The target is a bacterial RsiG-like domain-containing protein.

Target sequence: MEKDQGKLNWDDVLVDLEKRSNEELREILDELRLEEEKLSCQRRILHGKIDIIKAELIERLKKKGTGDITKKDIDRLTEILAKGF

Starting binder sequence: NNFSSSEKISLTRRLTRAYRSFQSKLERRLEEAERSGESEEVKEDIRDAMSGAYSLYRQAIRLILN

Folding the sequences together gives this model.
Amino acid sequence: MEKDQGKLNWDDVLVDLEKRSNEELREILDELRLEEEKLSCQRRILHGKIDIIKAELIERLKKKGTGDITKKDIDRLTEILAKGF
Amino acid sequence: NNFSSSEKISLTRRLTRAYRSFQSKLERRLEEAERSGESEEVKEDIRDAMSGAYSLYRQAIRLILN
């Protein structure tokens, strides 16, 4: 039986639980855990991208406005990078 | 820019340390994704974050030192 990653349907995954064998339940649990990890990873990556893009936009505004970069701007970028995703 | 020599050293050191930490976390996550057989979309997102962080870091260093 072939496993389909990322194809879980929440509405269908819990149908007829009492009719499934222990092996079938274990397979469903493994698929749910894999999907949970995938979603968690995607969320963290997107948050990191958002933070990096925010910092880039700030840098471009400073450049276009011909203003000097400030210590506050650098500290903000440092904080974003140190925080991680 | 109006940074003193002392400020340039301090800001560069702190920013570089933060960047190296961020890059290392992404490198470890990419290695994990490759071992786990995660989708090409997930791996490409990680690579995009690495590339964006590098570009931003380089530009920030230039602005501090200029």

All structures and binding outcomes described here are computed predictions, not experimental measurements.

The first variant makes the change D45->F in the binder's second helix, where D45 has no steady contact with the target. It is a poorer predicted binder than the starting design, which remains the incumbent. The variant cannot be placed reliably on the target, and the contacts do not explain why.

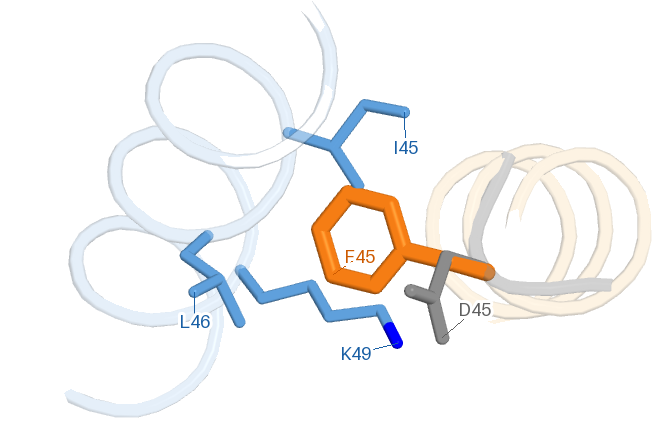
D45->F overlaid on the incumbent's pose, with the old side chain gray, the new one orange and target I45, L46 and K49 blue. Dashes in these pictures mark polar contacts in a single prediction; the description keeps to bonds found in a majority of the models.

The next variant combines R14->I, F22->Y, E38->H and V42->L. In the binder's first helix, R14 forms a salt bridge with target D75 and F22 rests against target L81, G84 and F85; E38 and V42 make no lasting contact. The modelled interface deteriorates sharply, leaving no dependable pose. Loss of the salt bridge is a likely contributor.

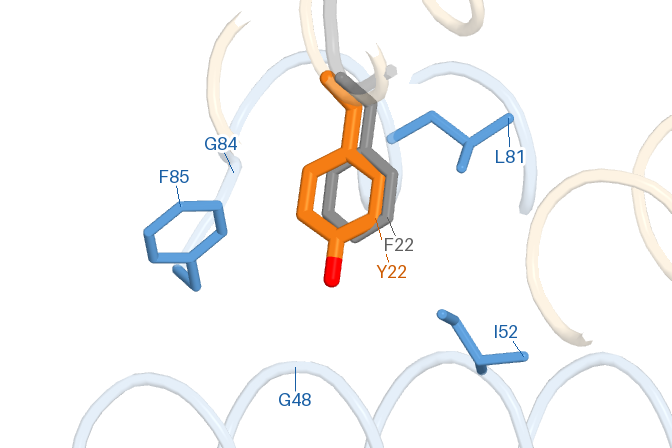
F22->Y overlaid on the incumbent's pose, near target L81, G84 and F85.

L15->S, L26->W, L56->K and Q59->K come together. Binder L15 and L56 both touch target L77, L26 meets target F85, and Q59 has no steady partner. This variant is expected to be a much weaker binder. Its placement is uncertain, plausibly because two polar side chains replace the leucines covering hydrophobic target L77.

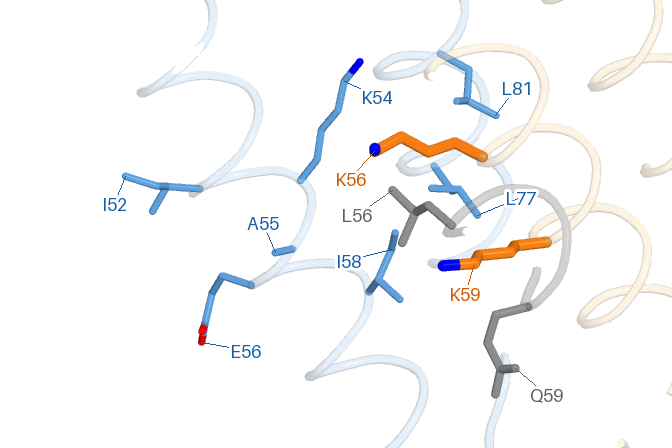
L56->K and Q59->K, with target K54, I58, L77 and L81.

Another variant carries N1->H, F3->H, R14->H and I46->M. In the binder's opening loop, N1 grazes target D68 and I69, while F3 lies against target I69, T70 and K71. R14 pairs with target D75, and I46 lacks a steady contact. The changes are predicted to destabilize the complex. No clear pose emerges; mostly uncharged histidine may replace neither arginine's charge nor phenylalanine's hydrophobic surface.

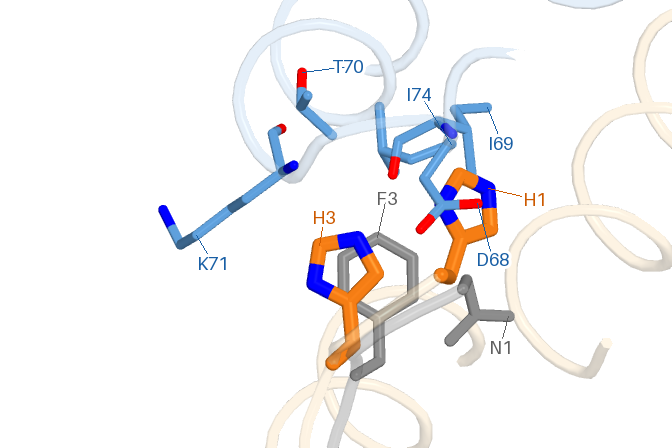
F3->H and N1->H on the incumbent's pose, beside target D68, I69, T70 and K71.

L15->R alone replaces a first-helix leucine that contacts target L77. The result is a far poorer predicted binder, with no reliable placement. A long, charged side chain probably fits badly against this hydrophobic patch.

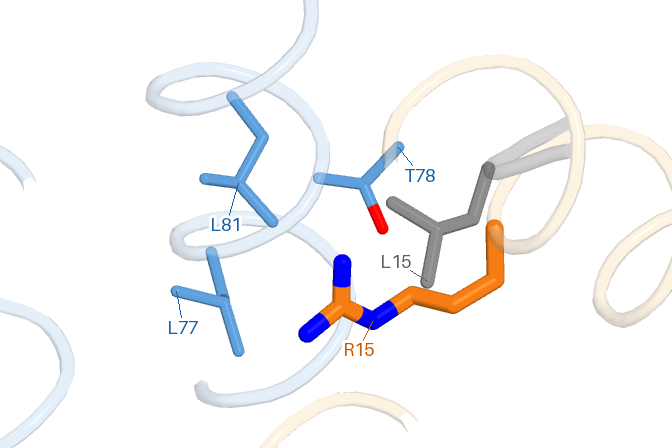
L15->R, with target L77, T78 and L81.

K25->R, S55->E, L56->A and A60->F span both binder helices. K25 touches target F85, S55 has no steady partner, L56 contacts target L77, and A60 only brushes target I74 and L77. The modelled interface improves, and this variant becomes the incumbent. In a shifted pose, R25 hydrogen-bonds to the backbone of target L81, A82 and K83. E55 forms a salt bridge with target K62, which A56 also touches, and F60 nestles among target L61, I69, D73, I74 and L77. Binder R29 gains a salt bridge with target D51, while L26 leaves target F85. Arginine's multiple hydrogen-bond donors may suit the carbonyls at the end of the target helix, although no single change can be credited.

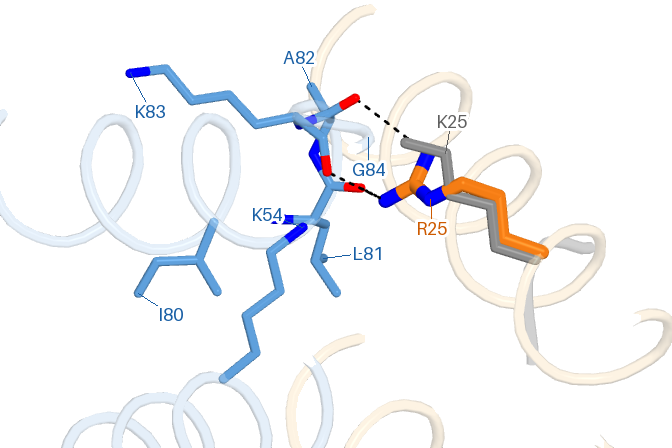
K25->R, with the old binder laid onto the new pose, near target K54 and L81 through G84.

R29->Q alters the binder arginine that now touches target H47 and pairs with target D51. The variant is expected to be a weaker binder and is not kept. Q29 hydrogen-bonds to target D51, and R25 loses its bond to target A82 and its packing against G84. A neutral amide probably compensates only partly for the charge pair.

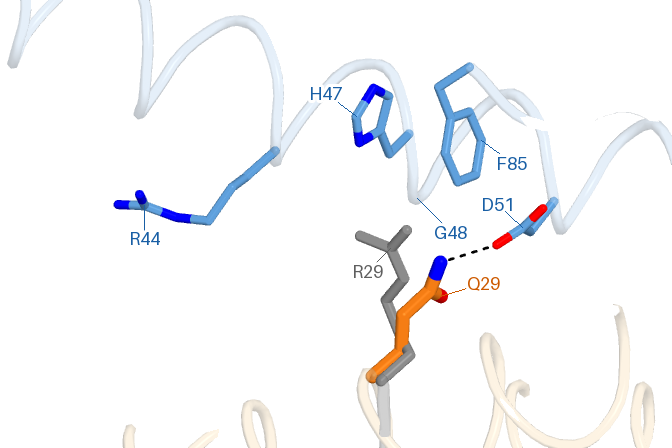
R29->Q, with target H47, D51 and F85.

The following changes are F22->Y, L26->K, G52->L and L63->V. Binder F22 contacts target I58 and L81, and L63 contacts target G65 and I69; L26 and G52 merely skim target D51 and I58, respectively. This is a better predicted binder, and all four changes are carried forward. K26 forms a salt bridge with target D51, and L52 reaches target A55, I58, E59 and K62. Y22 retains target L81, V63 meets target T66 and I69, and R25 gains target F85. The charge pair and added packing may both help, but their effects are not separated.

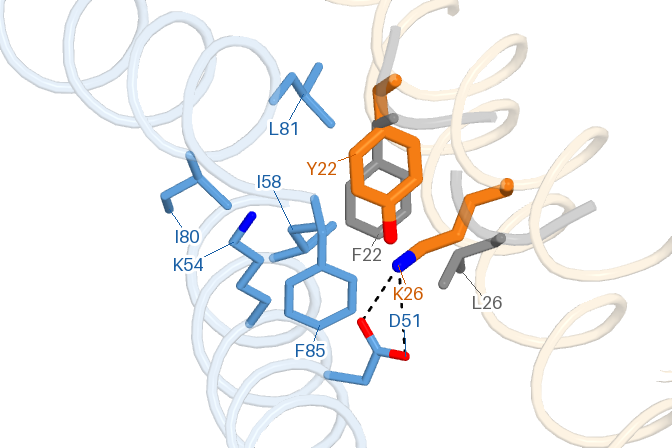
F22->Y and L26->K, with target D51, K54, I58 and L81.

L15->E, R29->L, A53->M and F60->D are applied to this incumbent. Binder L15 sits against target L77 and T78, and F60 fills the patch around target I74 and L77. R29 now only grazes target D51 and F85, as A53 does target L81. The set is predicted to destabilize the complex severely, and the pose is unresolved. Burying carboxylates at positions 15 and 60 is a likely cost.

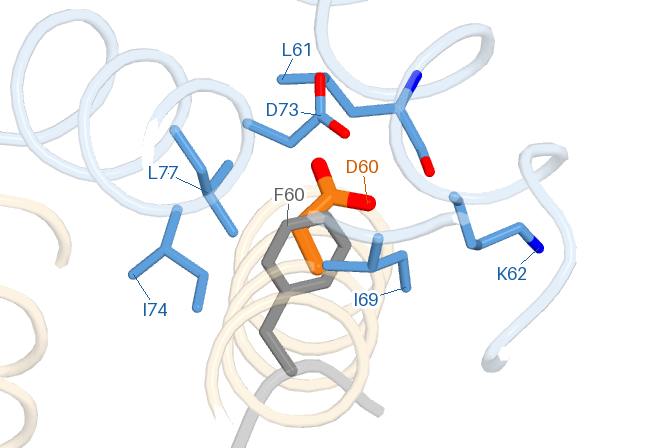
F60->D on the incumbent's pose, among target L61, I69, D73, I74 and L77.

A further variant joins L15->Y, A18->Q, A53->D and Q59->L. Binder L15 touches target L77 and T78, A18 fits against target T78, L81 and A82, A53 brushes target L81, and Q59 hydrogen-bonds to the backbone of target K62 and K64. The modelled interface deteriorates greatly, with no trustworthy pose. Larger residues at 15 and 18 may crowd the target helix, and leucine's side chain cannot donate hydrogen bonds.

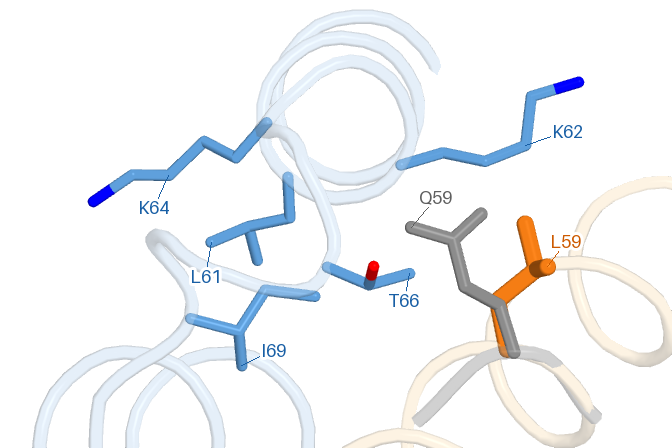
Q59->L on the incumbent's pose, near target K62, K64 and I69.

L52->A, Q59->I, F60->A and N66->Q alter the binder's second helix and tail. L52 lies along target A55, I58, E59 and K62, Q59 bonds to the target backbone, F60 covers the patch around target I74, and N66 has no steady partner. Predicted binding is about unchanged, so the incumbent stays. Both alanines make only glancing contacts, I59 touches target K62, and Q66 remains unengaged. Binder L11 loses target I74, while R25 gains a backbone bond to target K83. The bulk at 52 and 60 thus seems dispensable, at least in this combination.

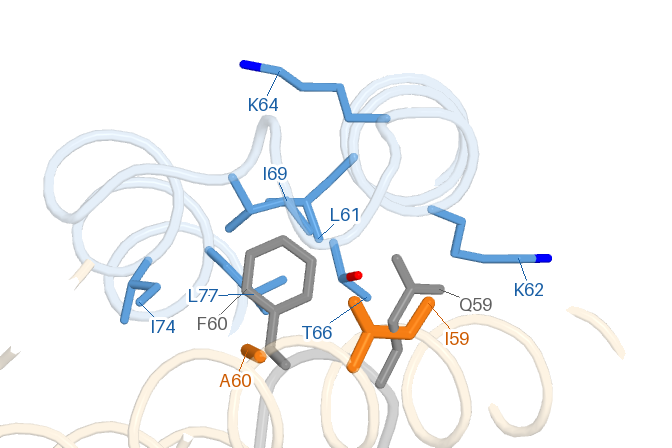
Q59->I and F60->A, with target K62, I69, I74 and L77.

L15->M replaces the binder leucine lying on target L77 and T78. The variant is a comparable predicted binder and is not adopted. M15 contacts target I74 and L77, suggesting that a flexible hydrophobic residue of similar size can do leucine's job.

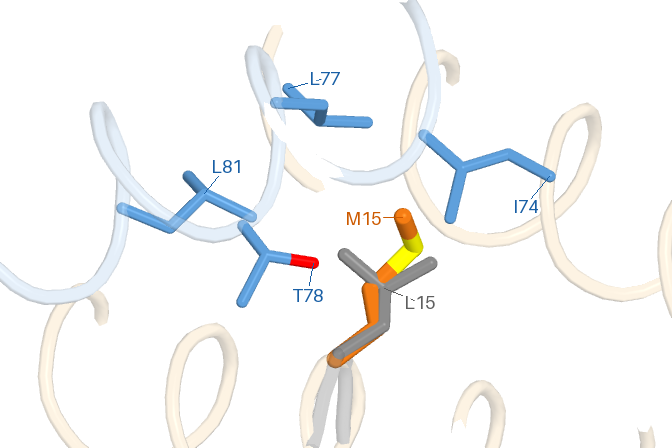
L15->M, with target I74, L77 and T78.

R14->I, this time alone, changes the binder residue that pairs with target D75 and lies near the like-charged target K71. A much weaker binder is expected, and no pose is well defined. The salt bridge apparently outweighs any repulsion, and this change could by itself account for the earlier combination that contained it.

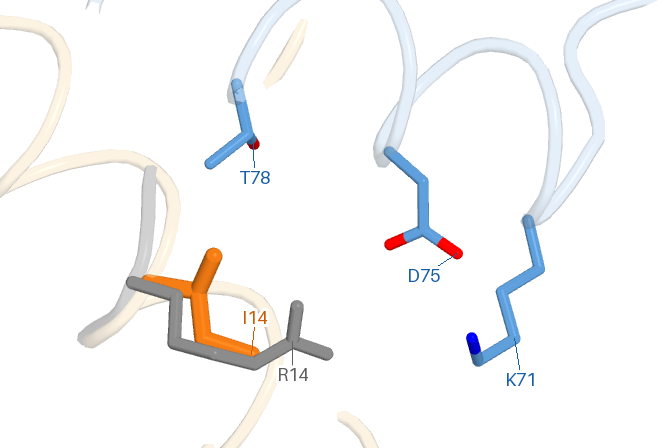
R14->I on the incumbent's pose, beside target K71, D75 and T78.

Next come L11->V, L15->Q, L52->A and A56->E. Binder L11 touches target K71 and I74, L15 touches target L77 and T78, and both L52 and A56 reach target K62. The variant is a far poorer predicted binder whose position on the target is unclear. Since L52->A appeared in a neutral combination, suspicion falls on the others, particularly polar glutamine at 15.

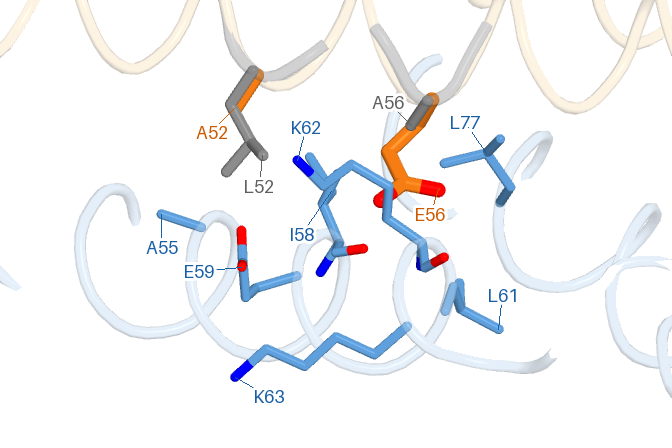
A56->E and L52->A on the incumbent's pose, near target I58, E59, K62 and L77.

L11->E, A18->S, Y22->R and E55->W form another set. Binder L11, A18 and Y22 line the target helix from K71 to A82, and E55 pairs with target K62. Together the changes are predicted to destabilize the complex greatly. No reliable pose remains, perhaps because charged and polar groups now face hydrophobic target I74 and L81 while a salt bridge is removed.

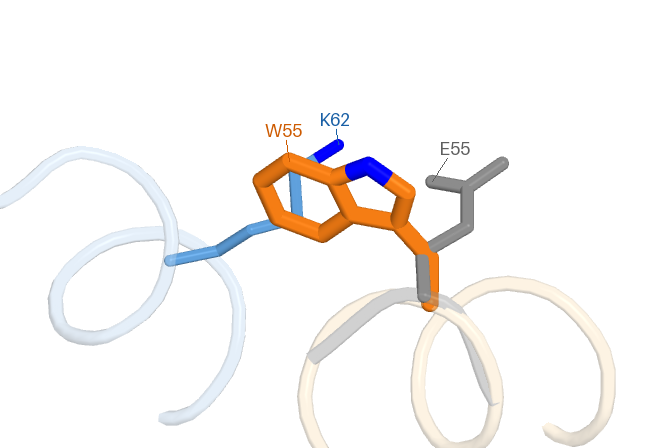
E55->W on the incumbent's pose, beside target K62.

Q59->K exchanges the binder glutamine that touches target K62 and hydrogen-bonds to the backbone of target K62 and K64. The change is predicted to stabilize the complex and enters the incumbent. K59 keeps both bonds and lies against target I69; elsewhere, Y22 gains target I58 and R25 bonds to the backbone of target K83. Lysine's positive tip probably suits the carbonyls where this target helix ends, while its aliphatic stem supplies packing.

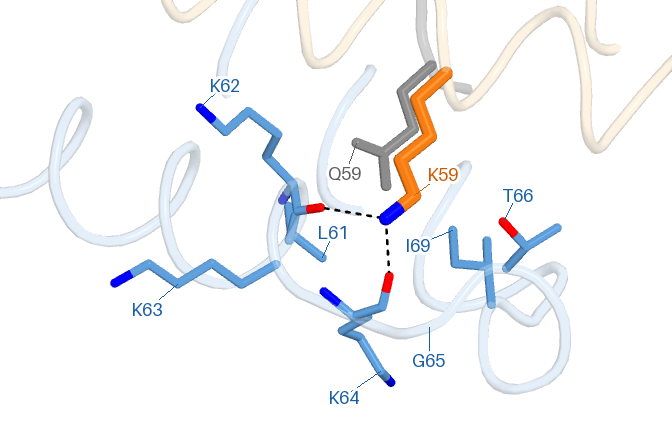
Q59->K, with target K62, K64 and I69.

L11->N, R25->K, K59->E and F60->I follow. Binder L11 contacts target K71 and I74, R25 bonds to the target backbone from L81 to G84, K59 does so at target K62 and K64, and F60 occupies the patch around target I74. The modelled interface deteriorates steeply. On the target, N11 retains only I74, K25 bonds only to A82 and G84, and I60 keeps only I69 and L77. E59 loses the backbone bonds. The thinner hydrogen bonding at both target helix ends is a plausible cause.

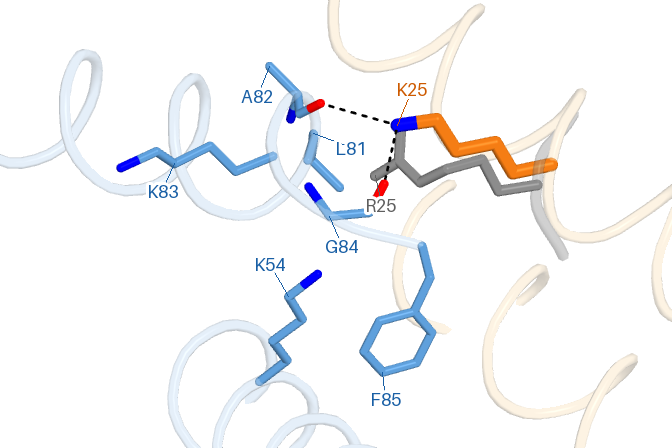
R25->K, with target K54 and L81 through F85.

F3->I, L15->W, Y19->F and K59->R are tested together. Binder F3 rests on target K71 and I74, L15 rests on target L77 and T78, Y19 skims target L81, and K59 bonds to the target backbone. This variant is expected to be a far weaker binder and cannot be positioned with confidence. Tryptophan may be too large for position 15, though the other changes could contribute.

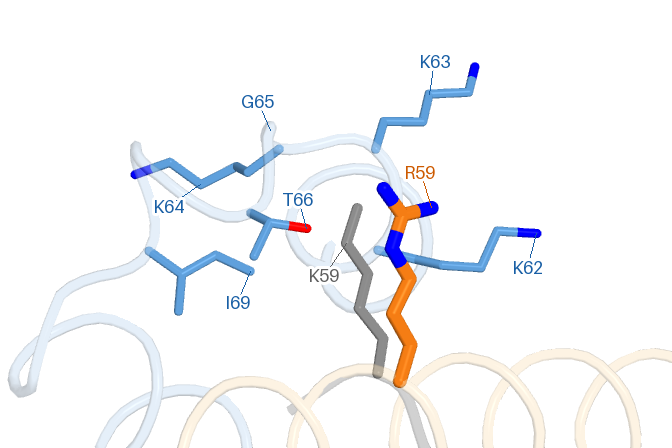
K59->R on the incumbent's pose, near target K62, K64 and I69.

The best design overall is the incumbent produced by the single Q59->K change. It also carries F22->Y, K25->R, L26->K, G52->L, S55->E, L56->A, A60->F and L63->V, and is a far better predicted binder than the starting design, with a confidently modelled interface.

Final binder sequence: NNFSSSEKISLTRRLTRAYRSYQSRKERRLEEAERSGESEEVKEDIRDAMSLAYEAYRKFIRVILN

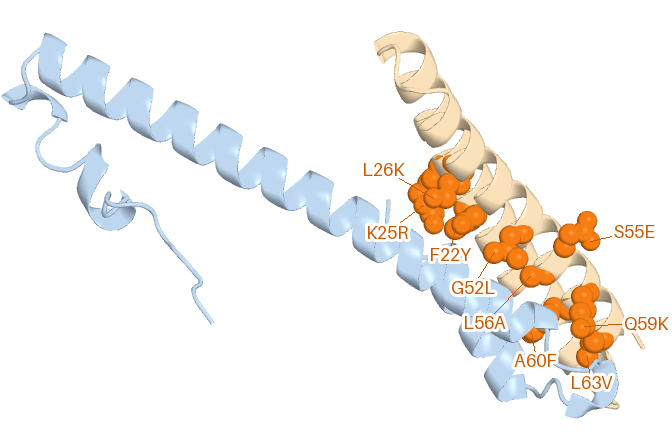
The final complex, with the target pale blue, the binder pale orange and side chains that differ from the start as orange spheres.

The predictions favor a binder that covers target I74, L77 and L81 with a hydrophobic face and places positive side chains around it. On the binder, F3, L11, L15, A18 and Y22 supply much of that face. Position 15 suits leucine or methionine: arginine alone is very damaging, and every combination with a polar, acidic or aromatic residue there fares badly. A small residue at 18 and a hydrophobic one at 11 also appear preferable, although that evidence comes only from combined changes. Binder L52 and F60 extend the packing, yet alanines are tolerated there in one combination.

Among polar contacts, single changes support arginine at binder position 14, facing target D75, and lysine at 59, facing the backbone of target K62 and K64. The predictions also favor a positive partner for target D51, finally binder K26, and, less directly, arginine at 25 against the target backbone from L81 to G84. They argue against removing these positive groups, putting charges into the hydrophobic face, or crowding positions 15 and 18.